Q: The target is NACHT, LRR and PYD domains-containing protein 12-like, possibly one domain of it. The site mixes helix and strand, with greasy side chains among charged ones. How does a nanobody cover the greasy parts without stranding polar groups?

The target sequence is: MLQMSEEPLDELNAMKYNTSYEGRRRLIPAVINCRKALFSGCNLSDQHCEIVSSALQSSNCVLRELDLSNNDLQDSGVKFISDGLKNPNCQLQILRY

The starting nanobody is: QVQLVESGGGLVQAGGSLRLSCAASGRTRIGLDMAWFRQAPGKEREFVAAVLLDDSTYYADSVKGRFTISRDNAKNTVFLQMNSLKPEDTAVYYCAASEVYDRDVGEEYFDYWGQGTQVTVSS

This is the structural model for those sequences.
């Protein structure tokens, strides 16, 4: 699992790190330390959206673009994300879902 | 997969009011960015109002204070309350939706469009 470093990553692409869904999903907490995160088609759930939402609300989060498309996030997952977007700390500019 | 159906258009006297509705149906109805655009004869389609995934709202300068965009509790129907209507508001009004949240709202970000509803404001 990626850890926070002194320099944030420009891009985290889950497809580059592991061919398994479980390996890719374990990268979700690392979104806080990257500018762009690509998790399309990673079989994510609303639980991962809750983790993302918490990251978006942190003043340490530098995430600007996030791709969660092609995951069955459910209405509850979209609600977690919506709540995170409302937080004044959130710097996210583009979300694909 | 998202289908948009507008309603509520019609003929109204200047100074009057209309309320437009746009119902989204299909797989991804909740949480869409939704907007109204309009196109008068011989003019380019122009932005009117939007409500985004975070519930923020935006309006074109020409309609601020007269038009109000809102959304139902289920977030699958958007409304445009149009008050103090002027002949210049005469246009076909289009509902638009996007599954992409983007704080820089532009016409090119909307993937789904309704068929439009005619609003005619007579003097």
């Amino acid at each position: 699992m990626l850890q926070m470093s002194e320099e944030p990553l420009d891009e985290l692409n889950a497809m580059k790190y592991n061919t398994s869904y479980e390996g890719r999903r374990r990268l979700i907490p690392a979104v806080i330390n990257c500018r762009k995160a690509l998790f399309s088609g990673c079989n994510l759930s609303d639980q991962h959206c809750e983790i993302v939402s918490s990251a978006l609300q942190s003043s340490n989060c530098v995430l600007r673009e996030l791709d969660l498309s092609n995951n069955d996030l459910q209405d509850s997952g979209v609600k977690f994300i919506s709540d995170g977007l409302k937080n004044p700390n959130c710097q996210l500019q583009i979300l694909r879902y | 997969q998202v289908q948009l159906v507008e309603s509520g258009g019609g003929l109204v006297q200047a100074g009057g009011s209309l309320r437009l509705s746009c119902a989204a149906s299909g797989r991804t109805r909740i949480g869409l960015d939704m907007a109204w655009f309009r196109q008068a004869p011989g003019k380019e389609r122009e932005f009117v109002a939007a409500v985004l995934l975070d519930d923020s709202t935006y309006y074109a300068d020409s309609v601020k204070g007269r038009f109000t965009i809102s959304r139902d509790n289920a977030k699958n129907t958007v409304f445009l309350q149009m008050n103090s209507l002027k002949p210049e508001d005469t246009a076909v009004y289009y509902c638009a939706a996007s599954e992409v949240y983007d704080r820089d709202v532009g016409e090119e970000y909307f993937d789904y469009w309704g068929q439009g509803t005619q609003v005619t404001v007579s003097s």

A: It has to match both shape and hydrogen bonding. Every structure and binding verdict here comes from computation, not measurement. Numbering runs sequentially along each chain, without an antibody scheme, and changes are always in the binder. Initially, its CDR1 and CDR2 loops meet the helical surface and target Y97, while CDR3 follows target residues L92 to R96.

Q: Is the I30L variant, in CDR1, predicted to be a stronger binder?

A: No, it is expected to bind about as well. I30 rests against target D75, whereas leucine reaches target V78, apparently an even trade. The starting sequence remains the working design.

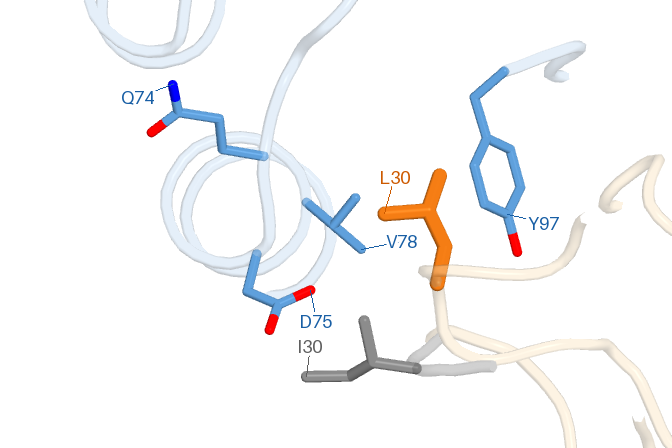
I30L beside target D75 and V78, with the old side chain gray, the new one orange and target residues blue. The close-ups each come from a single predicted structure, whose polar contacts are dashed; the text goes by what most predictions agree on, which may be fewer bonds.

Q: What's the predicted binding outcome of D54E/V100L/Y101I?

A: A large reduction, with no reliable placement on the target. Binder D54 in CDR2 had touched target L85. In CDR3, V100 had met target R96, and Y101 had covered target L85 and L95. Losing that ring may matter, but the three changes cannot be separated.

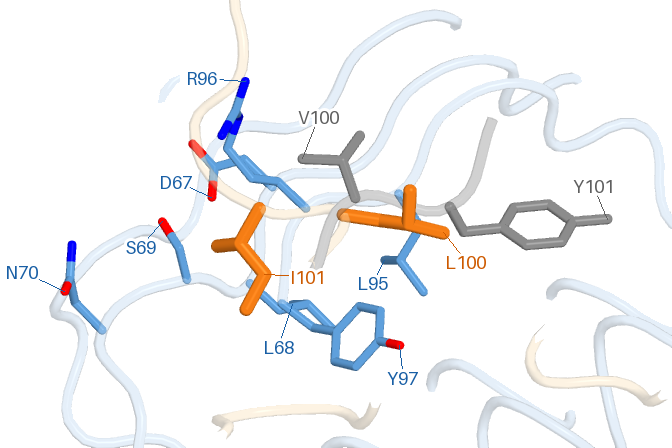
Y101I and V100L overlaid on the earlier pose, near target L95, R96 and Y97.

Q: Could G31R/T57L/D102P cost the binder some of its grip?

A: No, the modelled grip tightens, and this becomes the working design. In CDR1, G31 offered a backbone hydrogen bond to target Y97. Arginine instead lies against target V78 and hydrogen-bonds to target S82, despite the positive target K79 and K86 nearby. Binder I30 shifts onto target V78 and Y97, and binder D33 gains a bond to that tyrosine. Binder L57 in CDR2 makes no lasting contact and P102 only grazes the strand, so CDR1 is the plausible, unproven source.

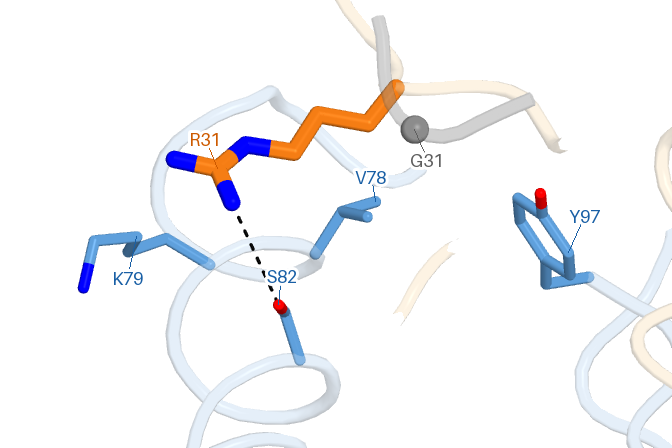
G31R among target V78, K79, S82 and Y97.

Q: Is I30L/S56R expected to bind more strongly?

A: No, it is predicted to be weaker. Leucine loses the contacts I30 had with target V78 and Y97, while R56 in CDR2 merely brushes target L85. The lost packing may explain it, though I30L alone was neutral in the starting design.

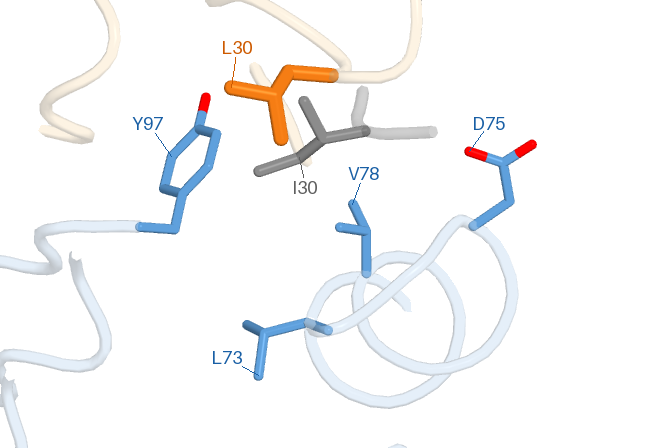
I30L near target D75, V78 and Y97.

Q: What's the computed outcome of S56R/P102D?

A: A large improvement, and the pair enters the working design. The restored binder D102 settles against target I94, which proline hardly reached. Binder R29 gains packing and a hydrogen bond at target Y97, while I30 returns to target D75. Binder R56, like the serine before it, has no steady partner. Releasing proline's constraint may help CDR3 fit, but neither change is isolated.

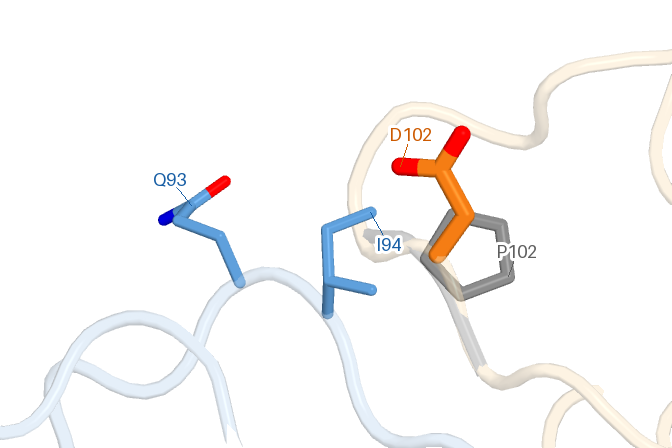
P102D beside target Q93 and I94.

Q: Could R29G/S98G/V100L weaken the hold?

A: Yes, the predicted hold loosens greatly, leaving no dependable pose. Binder R29 in CDR1 and S98 in CDR3 had both hydrogen-bonded to target Y97, and V100 had touched target R96. Two glycines remove side chains and may make the loops too flexible.

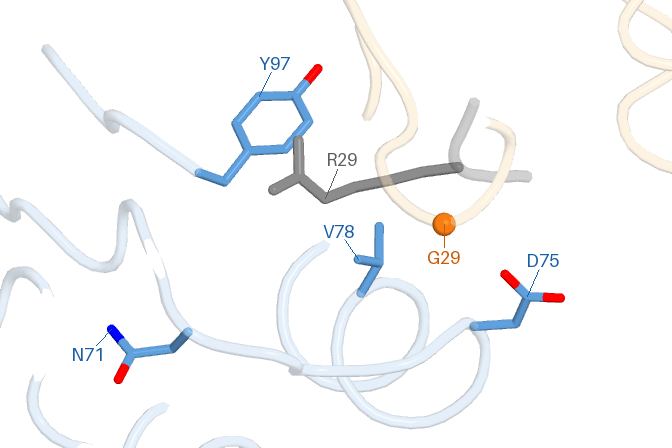
R29G overlaid on the earlier pose, near target D75, V78 and Y97.

Q: Does L32N/Y101F make a stronger binder in the model?

A: No, a much weaker one. Binder F101 keeps tyrosine's packing and its backbone bond to target L95, and N32 in CDR1 touches target Y97 more than leucine did. Binder R29 and I30 lose their contacts, but R31 gains several, including a salt bridge to target D75. These contacts don't readily explain so large a drop.

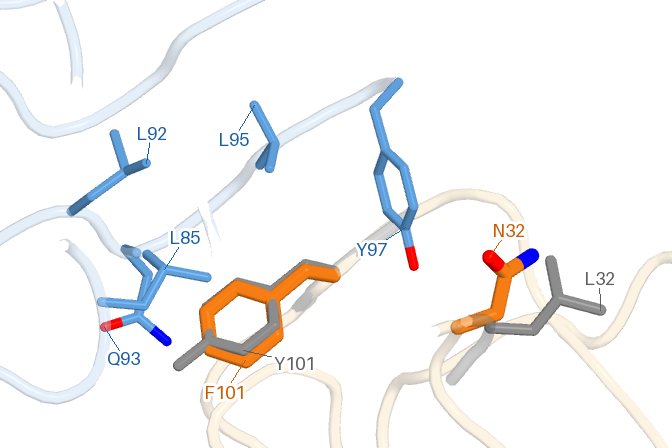
Y101F and L32N with target L85, L95 and Y97.

Q: What binding outcome is predicted for S98I/D102Y?

A: A large reduction. Binder Y102 meets target I94 as aspartate did, but I98 loses serine's hydrogen bond to target Y97, and neighbouring binder E99 loses its backbone bond there too. The bulkier residues may pull CDR3 out of line.

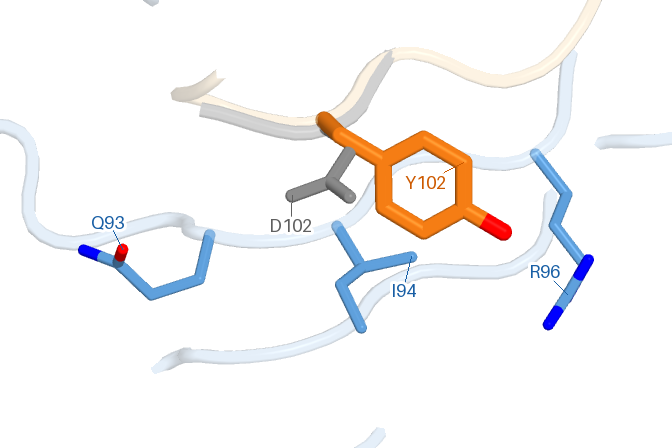
D102Y beside target Q93, I94 and R96.

Q: Could E99M/R103N, both in CDR3, cost some grip?

A: Yes, the computed grip loosens sharply, and the binder finds no convincing position. Binder E99 had paired with the backbone of target Y97. Binder R103 had paired with that of target Q93 and also bonded to the backbone of target C90 and L92. Asparagine is probably too short for those last bonds, though methionine may contribute to the loss.

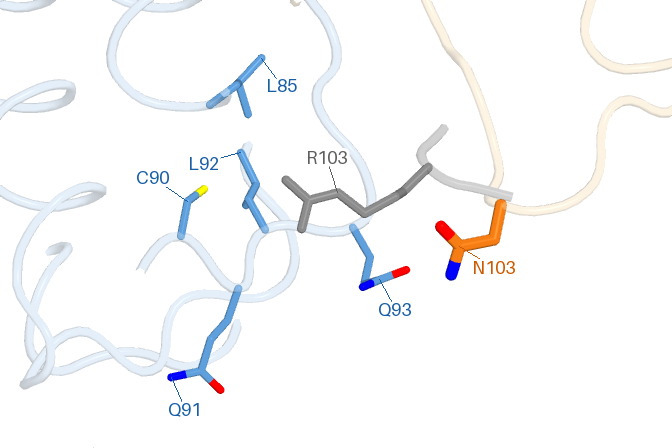
R103N overlaid on the earlier pose, near target C90, L92 and Q93.

Q: Is the D33N variant, in CDR1, predicted to be stronger?

A: Yes, stronger, and it becomes the working design. Asparagine keeps one of aspartate's hydrogen bonds to target Y97. Binder I30 moves back onto target V78 and Y97, and binder L53 in CDR2 adds contact with V78, while binder R29 lets go. This change stands alone, so it earns the credit. A neutral amide may be easier to bury here than a charge.

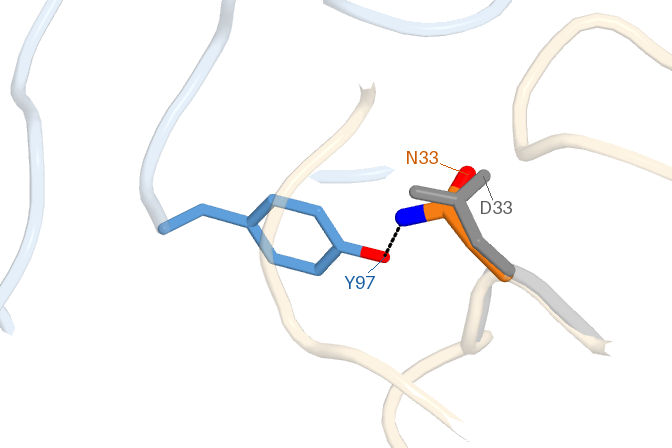
D33N beside target Y97.

Q: What's the modelled outcome of N33D/D54S/Y109D?

A: A large reduction. Binder D33 now scarcely reaches target Y97, S54 still touches target L85, and D109 in CDR3 gives up tyrosine's packing on target I94. Binder E99 and R103 each lose a hydrogen bond to target backbone. Undoing the previous gain and uncovering a greasy side chain probably both hurt.

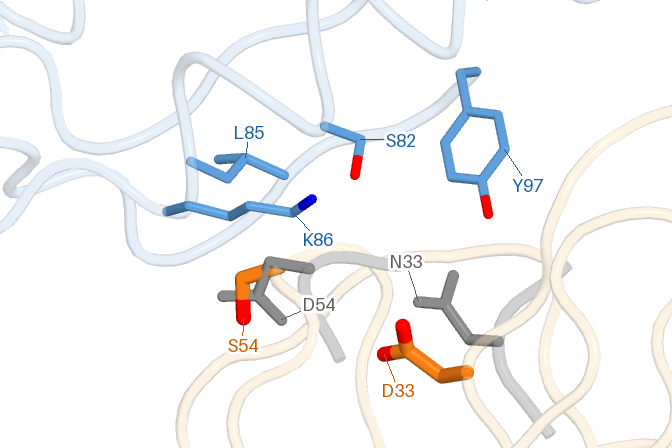
D54S and N33D with target L85, K86 and Y97.

Q: Could R103P cost the binder some of its hold?

A: Yes, the predicted hold loosens greatly. Proline still touches target Q93, but the hydrogen bonds to target C90, L92 and Q93 all disappear. It has neither a backbone NH nor arginine's long, hydrogen-donating side chain, which likely explains why this single change costs so much.

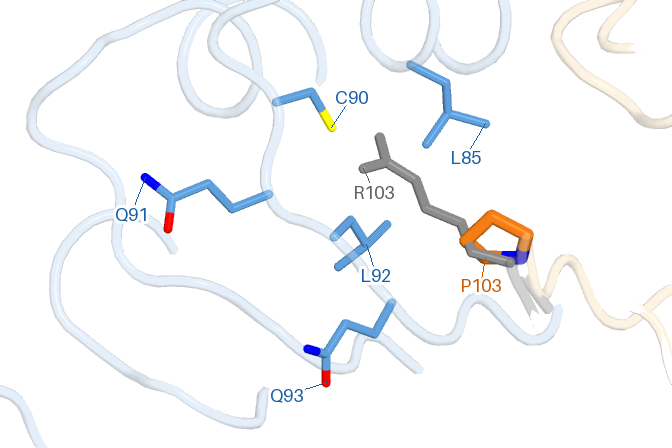
R103P beside target C90, L92 and Q93.

Q: Is L53W/D54N/E99D expected to be a stronger binder?

A: No, it is predicted to be far weaker, with no trustworthy pose. Binder L53 had nestled among target V78, S82, L85 and Y97, where tryptophan may be too large. Binder D54 had touched target L85 and E99 had bonded to target Y97, so those changes could share the blame.

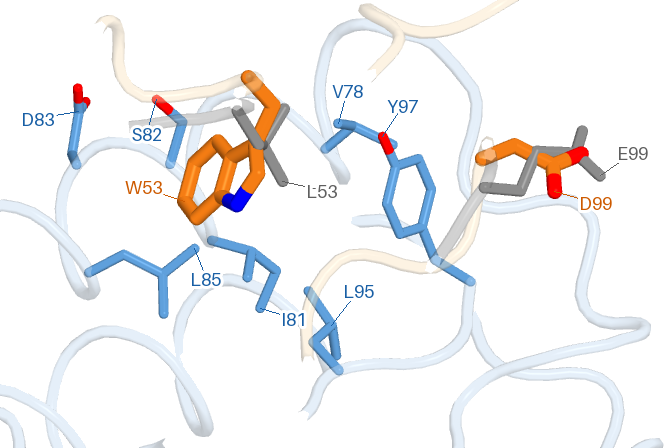
L53W and E99D overlaid on the earlier pose, near target V78, S82, L85 and Y97.

Q: What's the predicted outcome of I30V/E99G/Y101N?

A: A large reduction, and the placement becomes uncertain. Binder I30 had covered target Q74, V78 and Y97, while Y101 had covered target L85 and L95. Smaller residues plausibly leave gaps, and glycine may loosen the backbone pairing between binder E99 and target Y97.

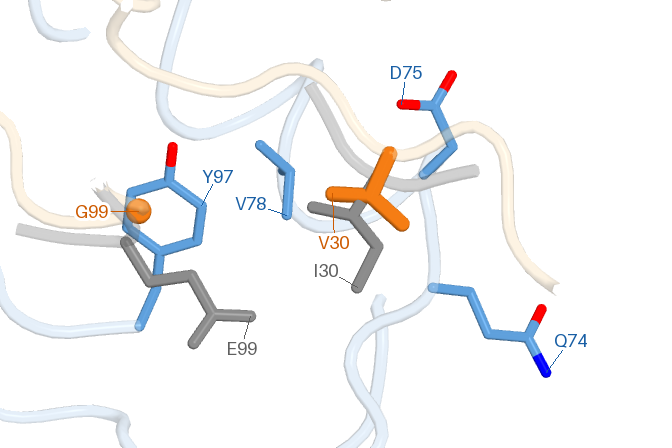
I30V and E99G overlaid on the earlier pose, near target Q74, V78 and Y97.

Q: Could Y101T/Y109W loosen the grip?

A: Yes, greatly in the model, which yields no settled pose. Threonine offers much less surface to target L85 and L95 than binder Y101 did, and tryptophan may not fit where binder Y109 met target I94. Either could be responsible.

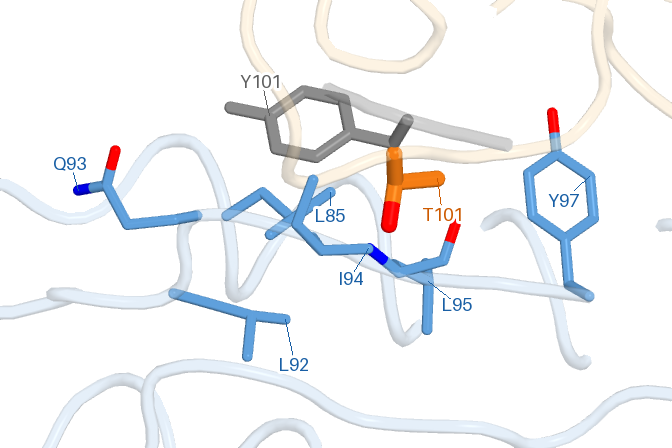
Y101T overlaid on the earlier pose, near target L85, I94 and L95.

Q: Is V100P/D102E predicted to bind more strongly?

A: No, far more weakly, without a reliable pose. Binder V100 and D102 had rested on target R96 and I94, flanking Y101 and its backbone bond to target L95. Proline could distort this strand-like stretch, though the longer glutamate is not cleared.

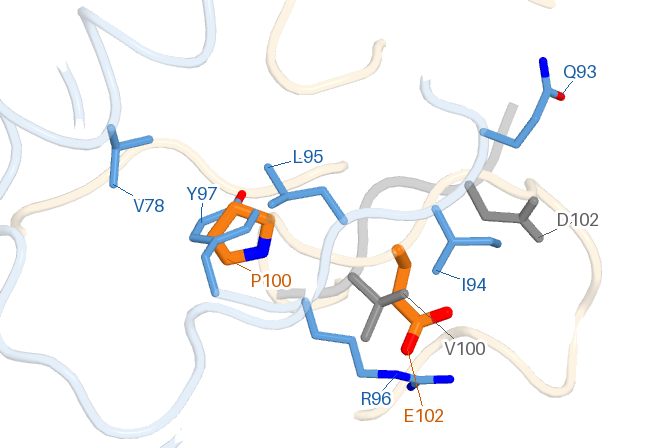
V100P and D102E overlaid on the earlier pose, near target I94, L95 and R96.

Q: What's the computed outcome of N33Y/S98I/D102Y?

A: A large reduction, again with no credible placement. Binder N33 had hydrogen-bonded to target Y97, S98 had skimmed it, and D102 had touched target I94. All three grow bulkier, suggesting crowding. S98I/D102Y already fared badly together, so the effect of N33Y is unclear.

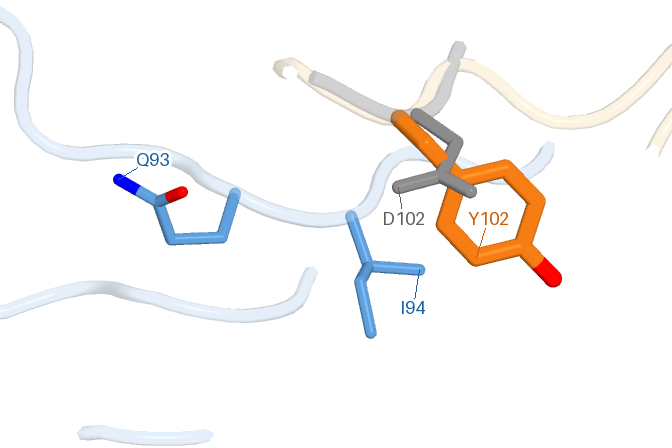
D102Y near target Q93 and I94.

Q: Which design comes out best overall?

A: The working design from round ten, carrying G31R/D33N/S56R/T57L. It is predicted to bind far better than the start, with a confidently modelled interface.

Its sequence is: QVQLVESGGGLVQAGGSLRLSCAASGRTRIRLNMAWFRQAPGKEREFVAAVLLDDRLYYADSVKGRFTISRDNAKNTVFLQMNSLKPEDTAVYYCAASEVYDRDVGEEYFDYWGQGTQVTVSS

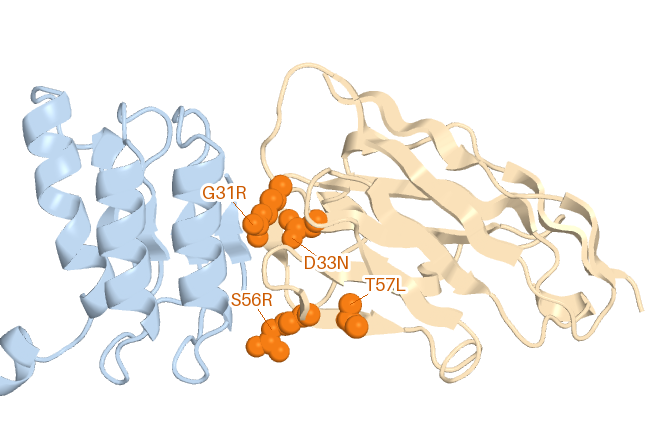
The whole final complex, with the target pale blue, the binder pale orange and side chains that differ from the start as orange spheres.

Q: So what does this target want from a binder?

A: The predictions favor a CDR3 that pairs with the target's backbone, joining binder E99, Y101 and R103 to target Y97, L95 and Q93. They favor a long hydrogen-bond donor at binder 103, tyrosine at 101 over target L85 and L95, valine at 100 against target R96, and Y109 and D102 against target I94.

On the helical side, they favor medium-sized hydrophobic residues at binder 30 and 53 around target V78 and Y97. Binder D54 touches target L85, and the acidic D55, never varied, forms a salt bridge with target K86. Neutral asparagine is preferred to aspartate at binder 33, with the backbone of binder R31 also bonding to target Y97.

They disfavor proline at binder 103 most directly. On evidence from combined changes only, they also disfavor shrinking Y101, putting glycine or proline along the pairing stretch, and adding bulk at binder 33, 53, 98 or 102.